Client: Which surface of the target, an HTH gntR-type domain-containing protein from Fusobacterium, does this 78-residue minibinder cover?

Consultant: A broad, mostly helical face, with hydrophobic and aromatic patches among charged side chains. The structures and binding verdicts here are all predicted, and none is measured.

Client: The target's sequence is: MKVVKDLLSEQIYKILKEDIINSRINFGEVLVNKNLQERFEVSSTPIRDAILRLKEDGIVEEVTRSGAKLIDFDPHFACEVNQLIMTITLGVIEYSLKNPENRNEILANLKKYVELEEDNLSTDLYYDYDYHFHKTFFVLFKQ

The starting binder, our first incumbent, is: DDLKERAFRRVRRAVARVLRALERVESSSSEESRRELRRAMKDFILAKFAMRPAFGSSDDDDDAAKFFLKFFLPFFSS

Folding the sequences together gives this model.
């Protein structure tokens, strides 16, 4: 019987990402290998493989014998990530608008989210609309 | 508060410019109209970045980080 791909490490990796996204694991936190082995009921190998994938993503700053430290997230880092997202978004918009296939949908989404963001500058909904604004262009570009 | 209102006014000006540029792209789709839209969008995004220090409290920084990670992680982790 052939083992179907390294599913265990991939599953752990996806669960840990979801935990980080939903603030069940905090930035700056040290993930302890033994605690992860107990939580997932696995040996150390799939844990370390999942951590290495998180390090390749840039979310783990340092891997140690006992675990891994997540990057510290601060306003300066958020600003740098924001600038990267802006550059990618502007590039995707420019490239996509040259292609008439996607142009009308892109223009409609630009208008929609620009207005939603303006109407919600001081509310919690602003962040949801800003997320969808940027995500929309990556989804439309892949089409 | 003055900083927050100035930031909001900058964003509103940028929105007006974006909406005007969108109309031009819809009508002609020329290279000049697309370039103008890119510049208006750049100003809009930059105005939003400037707003965040004027808008956010310390607790809002954690929410902003969560938002960026939701956006960032799916594009770099598949």
């Amino acid at each position: 019987m052939k083992v179907v791909k390294d599913l265990l490490s991939e599953q752990i990796y996806k669960i840990l990402k979801e935990d980080i996204i939903n603030s069940r694991i905090n930035f700056g936190e040290v993930l302890v290998n033994k605690n992860l082995q107990e939580r997932f009921e696995v040996s150390s190998t799939p844990i370390r493989d999942a951590i290495l994938r998180l390090k390749e993503d840039g979310i783990v700053e340092e891997v140690t014998r006992s675990g891994a430290k997540l990057i510290d997230f601060d306003p300066h880092f958020a600003c740098e990530v924001n600038q990267l997202i802006m550059t990618i978004t502007l590039g995707v918009i420019e490239y996509s608008l040259k292609n008439p296939e996607n142009r009308n949908e892109i223009l409609a989404n630009l208008k929609k989210y620009v207005e939603l963001e303006e109407d919600n500058l001081s509310t919690d909904l602003y962040y949801d609309y800003d997320y969808h604004f940027h995500k929309t262009f990556f989804v439309l570009f892949k089409q | 508060d003055d900083l927050k209102e100035r930031a909001f006014r900058r964003v509103r000006r940028a929105v007006a410019r974006v909406l005007r540029a969108l109309e031009r792209v819809e009508s002609s789709s020329s290279e000049e109209s697309r370039r103008e839209l890119r510049r208006a969008m750049k100003d809009f995004i930059l105005a939003k970045f400037a707003m965040r220090p004027a808008f956010g409290s310390s607790d809002d920084d954690d929410d902003a980080a969560k938002f960026f990670l939701k956006f960032f992680l799916p594009f770099f982790s598949s």

Is F67S bad news for binding?

Consultant: Neither good nor bad, by prediction. The binder's Phe67, in helix 3, rests against the target's Asp130, while serine finds no lasting partner. That ring seems dispensable here, but the incumbent stays.

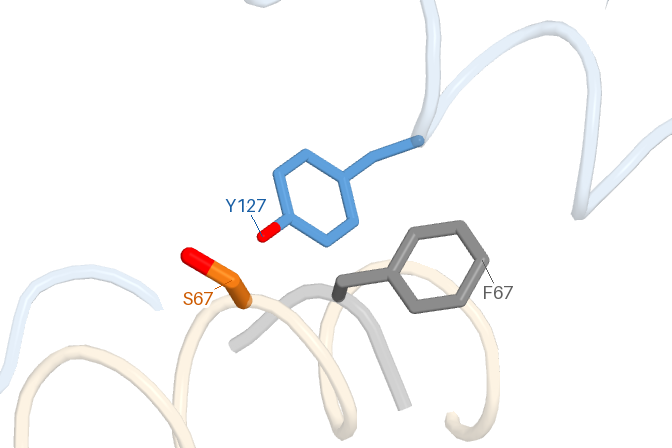
F67S near the target's Tyr127, with the old side chain gray, the new one orange and target residues blue. Here and below, any dashes link polar atoms that lie close in one sampled model; the description keeps to bonds found in a majority of the models.

Client: I'm considering ordering the F44V, F71L mutant. Does it bind better or worse?

Consultant: Worse, as modelled. The binder's Phe44, in helix 2, meets the target's Val114, Glu117 and Phe133, while Phe71, in helix 3, meets Ile85, His134 and Phe138. The mutant cannot be placed reliably. Smaller side chains may leave gaps, but either mutation could be responsible.

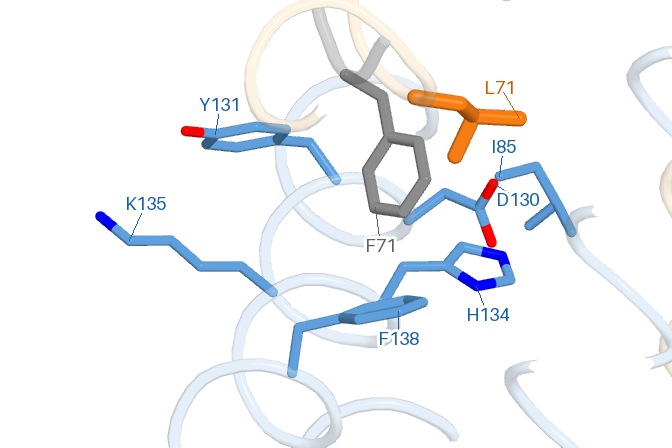
F71L among the target's Ile85, His134 and Phe138.

Client: Does L22M favour or disfavour binding?

Consultant: It is predicted to do neither. In helix 1, methionine touches the target's Leu107, Leu110 and Lys111 just as leucine does, so either hydrophobic chain seems to fit. Leucine stays.

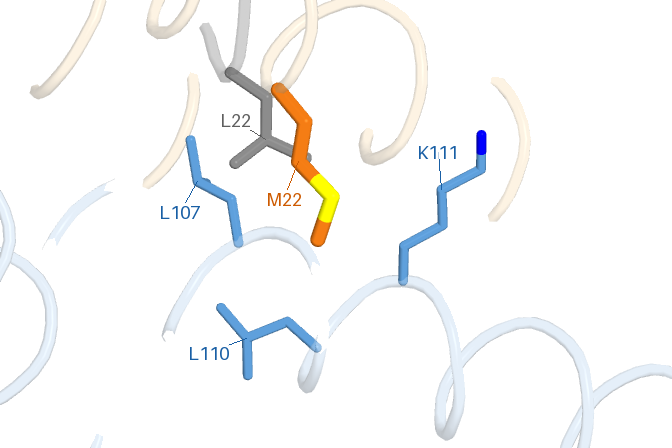
L22M beside the target's Leu107, Leu110 and Lys111.

Client: Suppose L37K and A65R are introduced. What happens?

Consultant: Binding is expected to weaken. The binder's Leu37, in helix 2, only grazes the target's Leu97, Leu107 and Leu110, and Ala65, in helix 3, sits against Phe73. No dependable pose emerges. Long, charged chains may suit these greasy surroundings poorly, though their effects cannot be separated.

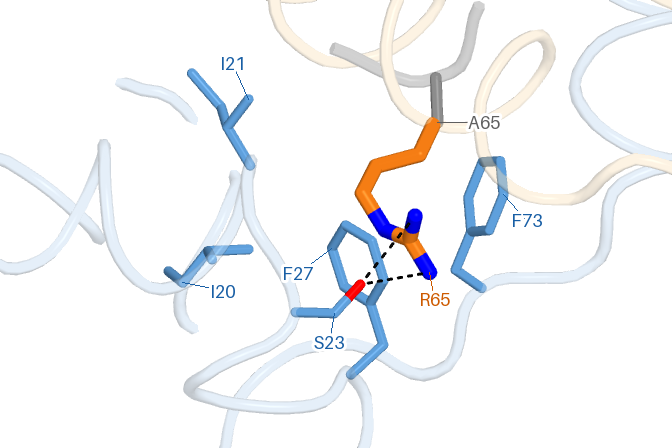
A65R near the target's Ile20, Phe27 and Phe73.

Client: Does S77N weaken the interaction?

Consultant: No, it is computed to be essentially unaffected, though the mutant's pose is uncertain. Ser77, in the binder's tail, only brushes the target's Tyr13 and Asp57, perhaps leaving little to lose. Serine stays.

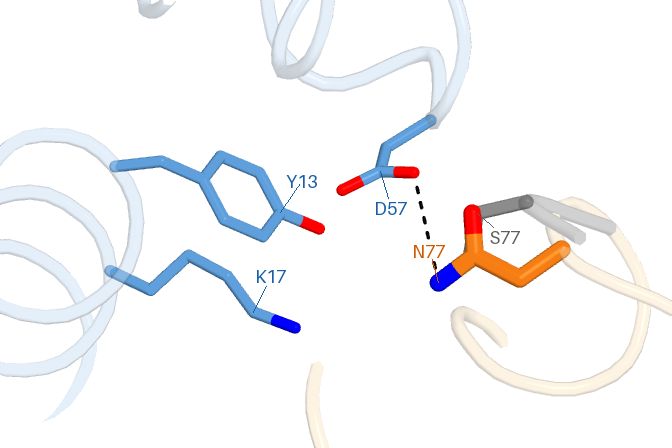
S77N near the target's Tyr13, Lys17 and Asp57.

Client: Is the L46Q mutant a poorer binder than the incumbent?

Consultant: No, it is predicted to be better, and it becomes the incumbent. Leucine and glutamine both touch the target's Met86 from helix 2, so local contacts don't explain the gain. Farther off, the binder's Ala65 picks up the target's Phe27, and Phe68 picks up Phe77.

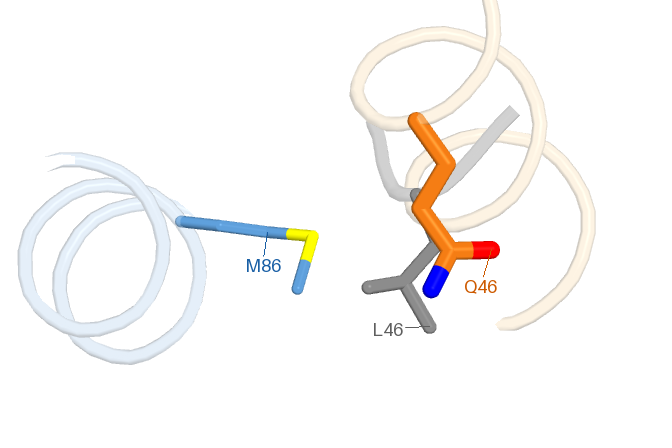
L46Q beside the target's Met86.

Client: Are K48A, F68V and L69I together bad news?

Consultant: Yes, predicted binding falls sharply. The binder's Lys48, in helix 2, forms salt bridges with the target's Glu117 and Asp130. In helix 3, Phe68 meets the target's Phe73, Phe77 and Val81, and Leu69 meets Ile20, Ile21 and Phe27. The mutant has no trustworthy pose; lost charge pairing and poorer packing could both contribute.

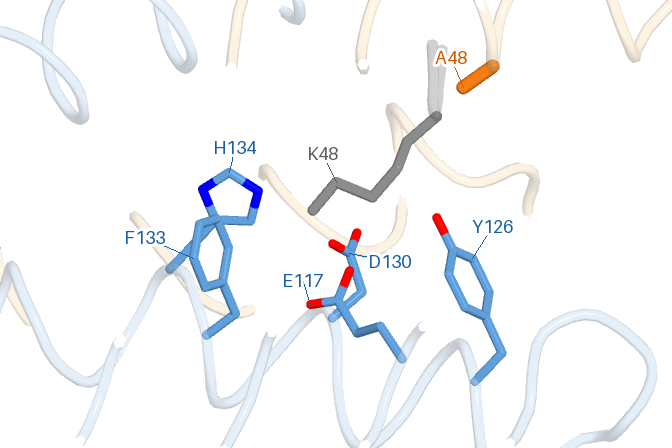
K48A near the target's Glu117, Tyr126 and Asp130.

Client: Would ordering A64V get me better or worse binding?

Consultant: About the same, as modelled. Alanine in helix 3 hardly reaches the target's Phe73, whereas valine settles against it. The extra contact brings no clear benefit, so alanine stays.

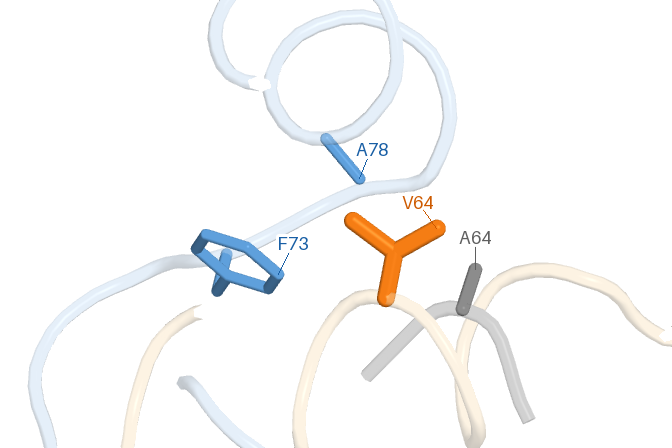
A64V beside the target's Phe73 and Ala78.

Client: Comment on whether D63N with K70E favours binding.

Consultant: It does in the predictions, making a new incumbent. In the binder's helix 3, Asp63 has no stable partner, but Asn63 hydrogen-bonds to the backbone of the target's Tyr127 and touches Tyr131. Lys70 lies against the target's Ile21 and Tyr127, whereas Glu70 hydrogen-bonds to Tyr131 and forms a salt bridge with Lys135. Better polar pairing plausibly helps, with neither mutation isolated.

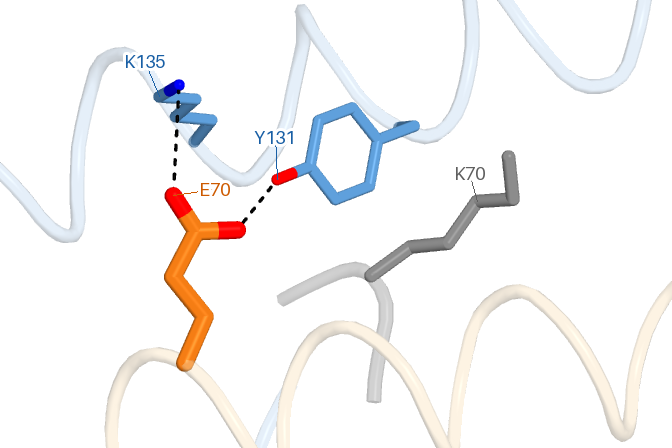
K70E beside the target's Tyr131 and Lys135.

Client: What happens if F67H and F68M go in?

Consultant: Modelled binding weakens. In this incumbent, the binder's Phe67 nestles among the target's Ile85, Tyr131, His134, Lys135 and Phe138. Histidine instead lies by Tyr127 and hydrogen-bonds to Asp130. The binder's Met68 keeps the target's Phe73 and Val81, exchanging Phe77 for Ala78 and Asn82. The new bond may not repay the lost packing.

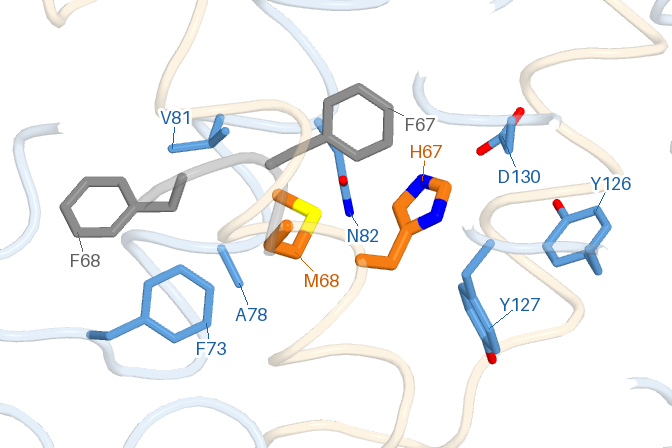
F67H and F68M near the target's Phe73, Val81, Tyr127 and Asp130.

Client: Do K48P and F68I weaken the interaction?

Consultant: Yes, greatly, by prediction, and no credible pose remains. Proline removes the binder's salt bridges to the target's Glu117 and Asp130 and may distort helix 2. Isoleucine may also fill the patch around the target's Phe73 less well than a ring.

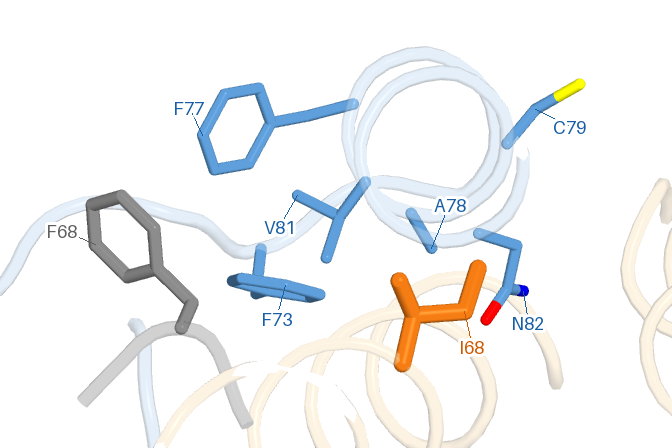
F68I near the target's Phe73, Phe77 and Val81.

Client: Is the mutant with F68M alone a poorer binder?

Consultant: Yes, it is computed to be poorer. Methionine touches the same target residues, Phe73, Phe77 and Val81, so the contacts say little about why. A flat ring may fit better in this incumbent.

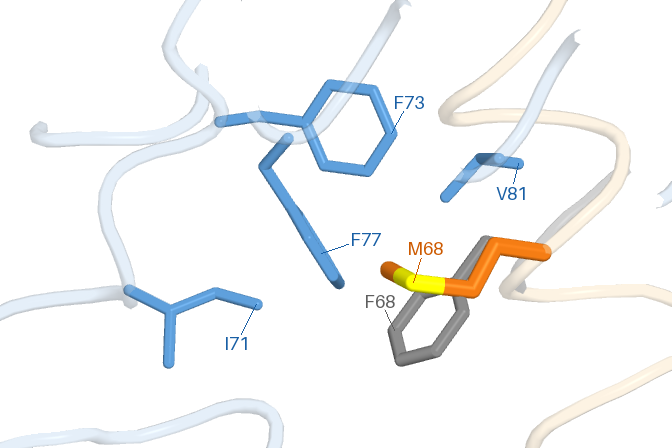
F68M beside the target's Phe73, Phe77 and Val81.

Client: Is F67M bad news?

Consultant: No, it is predicted to be neutral. Methionine retains the target's Ile85, Tyr131 and His134 but lets go of Lys135 and Phe138, and the binder's Glu70 loses its salt bridge. Again the ring seems optional, and the incumbent stands.

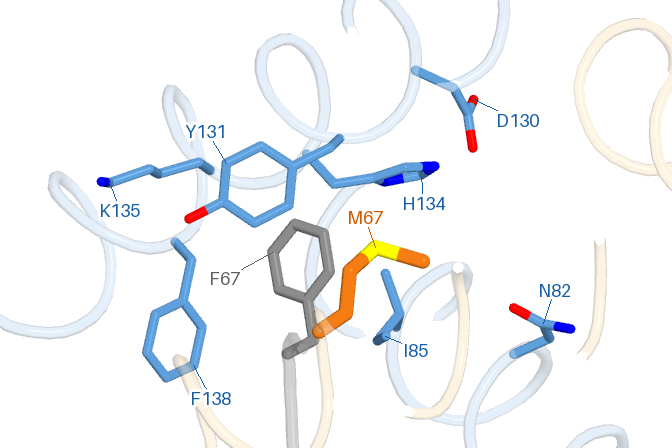
F67M among the target's Ile85, Tyr131 and His134.

Client: If I order F71L, P74L and F75A together, is binding better or worse?

Consultant: Better, as modelled, and this mutant takes over. All lie late in the binder's helix 3. Phe71 touches the target's Lys135, Phe138 and Lys142, whereas Leu71 occupies Ile85, Tyr131 and His134. Pro74 and Phe75 have no firm partners, but Leu74 reaches the target's Tyr131, Lys135 and Phe138, and Ala75 meets Phe138. Removing proline may steady the helix, though the credit belongs to the set.

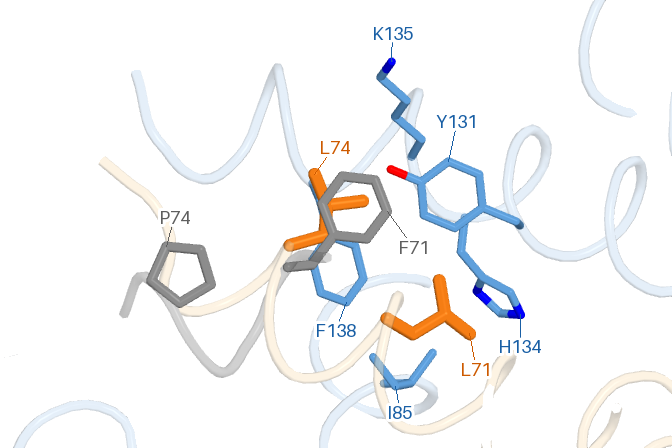
F71L and P74L beside the target's Ile85, Tyr131, His134 and Phe138.

Client: Do K48L and N63M favour or disfavour binding?

Consultant: They strongly disfavour it in the predictions, leaving the pose unresolved. The binder's Asn63 touches the target's Tyr127, and its Lys48 pairs with Glu117 and Asp130, which leucine cannot do. Lost charge pairing is the likelier cause, since Lys48 is the position shared by the steep drops, but it never changes alone.

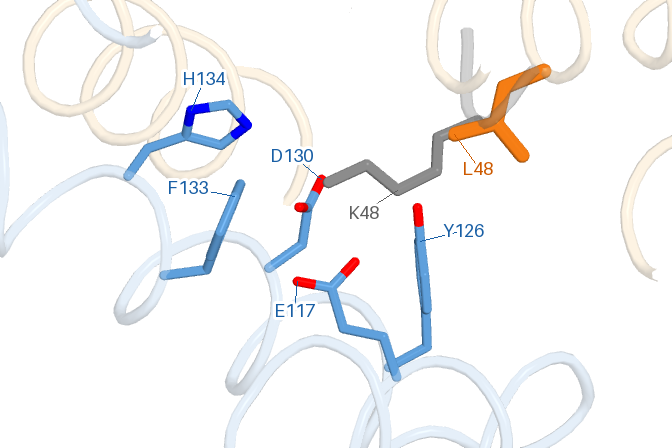
K48L near the target's Glu117, Tyr126 and Asp130.

Client: Suppose F67H, F68M and L69F are introduced. What then?

Consultant: Binding is expected to improve, and all are kept. The binder's His67 retains phenylalanine's contacts with the target's Tyr127 and Asp130, adding Tyr131 and a hydrogen bond to Asp130. Met68 keeps the target's Phe73 and Val81 and adds Asn82. Phe69 extends leucine's reach over the target's Ile20, Ile21 and Phe27 to Ile59 and Phe73.

F67H with F68M fares worse in the earlier setting, so the larger ring at 69 may compensate. However, the binder's Leu71 now fills space that Phe67 held then, so L69F cannot take sole credit.

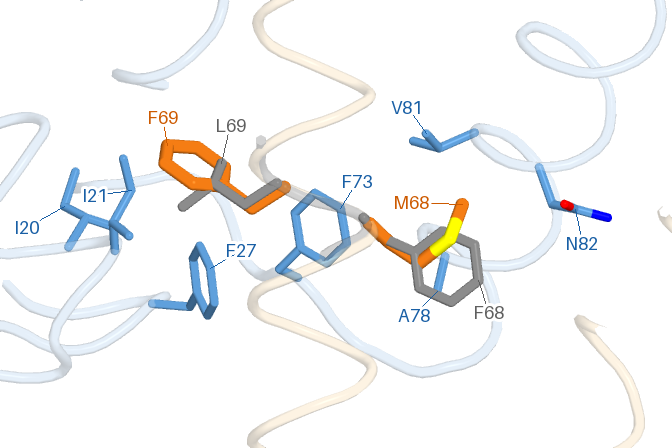
L69F and F68M near the target's Ile20, Ile21, Phe27, Phe73 and Val81.

Client: Which design is best overall?

Consultant: This last one, predicted to bind far better than the start, with a confidently modelled interface. It carries L46Q, D63N, F67H, F68M, L69F, K70E, F71L, P74L and F75A.

Its sequence is: DDLKERAFRRVRRAVARVLRALERVESSSSEESRRELRRAMKDFIQAKFAMRPAFGSSDDDDNAAKHMFELFLLAFSS

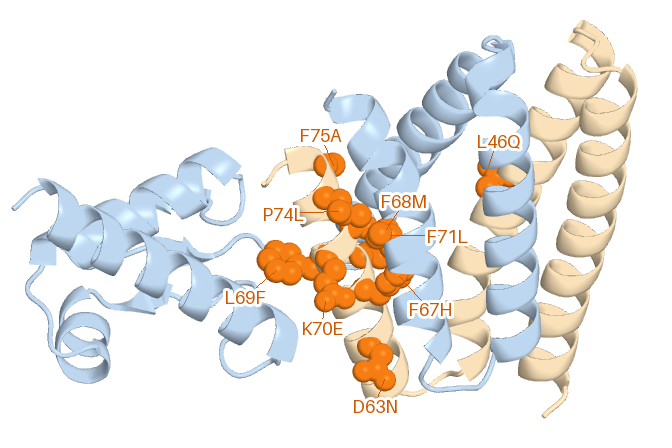
The whole final complex, with the target pale blue, the binder pale orange and side chains that differ from the start as orange spheres.

Client: What does this target want from a binder?

Consultant: The predictions favor lysine at binder position 48, facing the target's Glu117 and Asp130, with hydrophobic support from positions 22 and 44 along the target's Leu107-to-Val114 stretch. In helix 3, they favor phenylalanine at 69 by the target's Ile20 and Phe27, and leucines at 71 and 74 by Tyr131 and His134. They also favor polar residues at binder positions 46, 63 and 70, although the polar bonds first seen at 63 and 70 do not persist.

Binder position 67 tolerates variety, while 68 appears to prefer phenylalanine unless its neighbours change too. The combinations to avoid are those that remove Lys48, shrink Phe44, put valine or isoleucine at 68, or add charge at 37 and 65.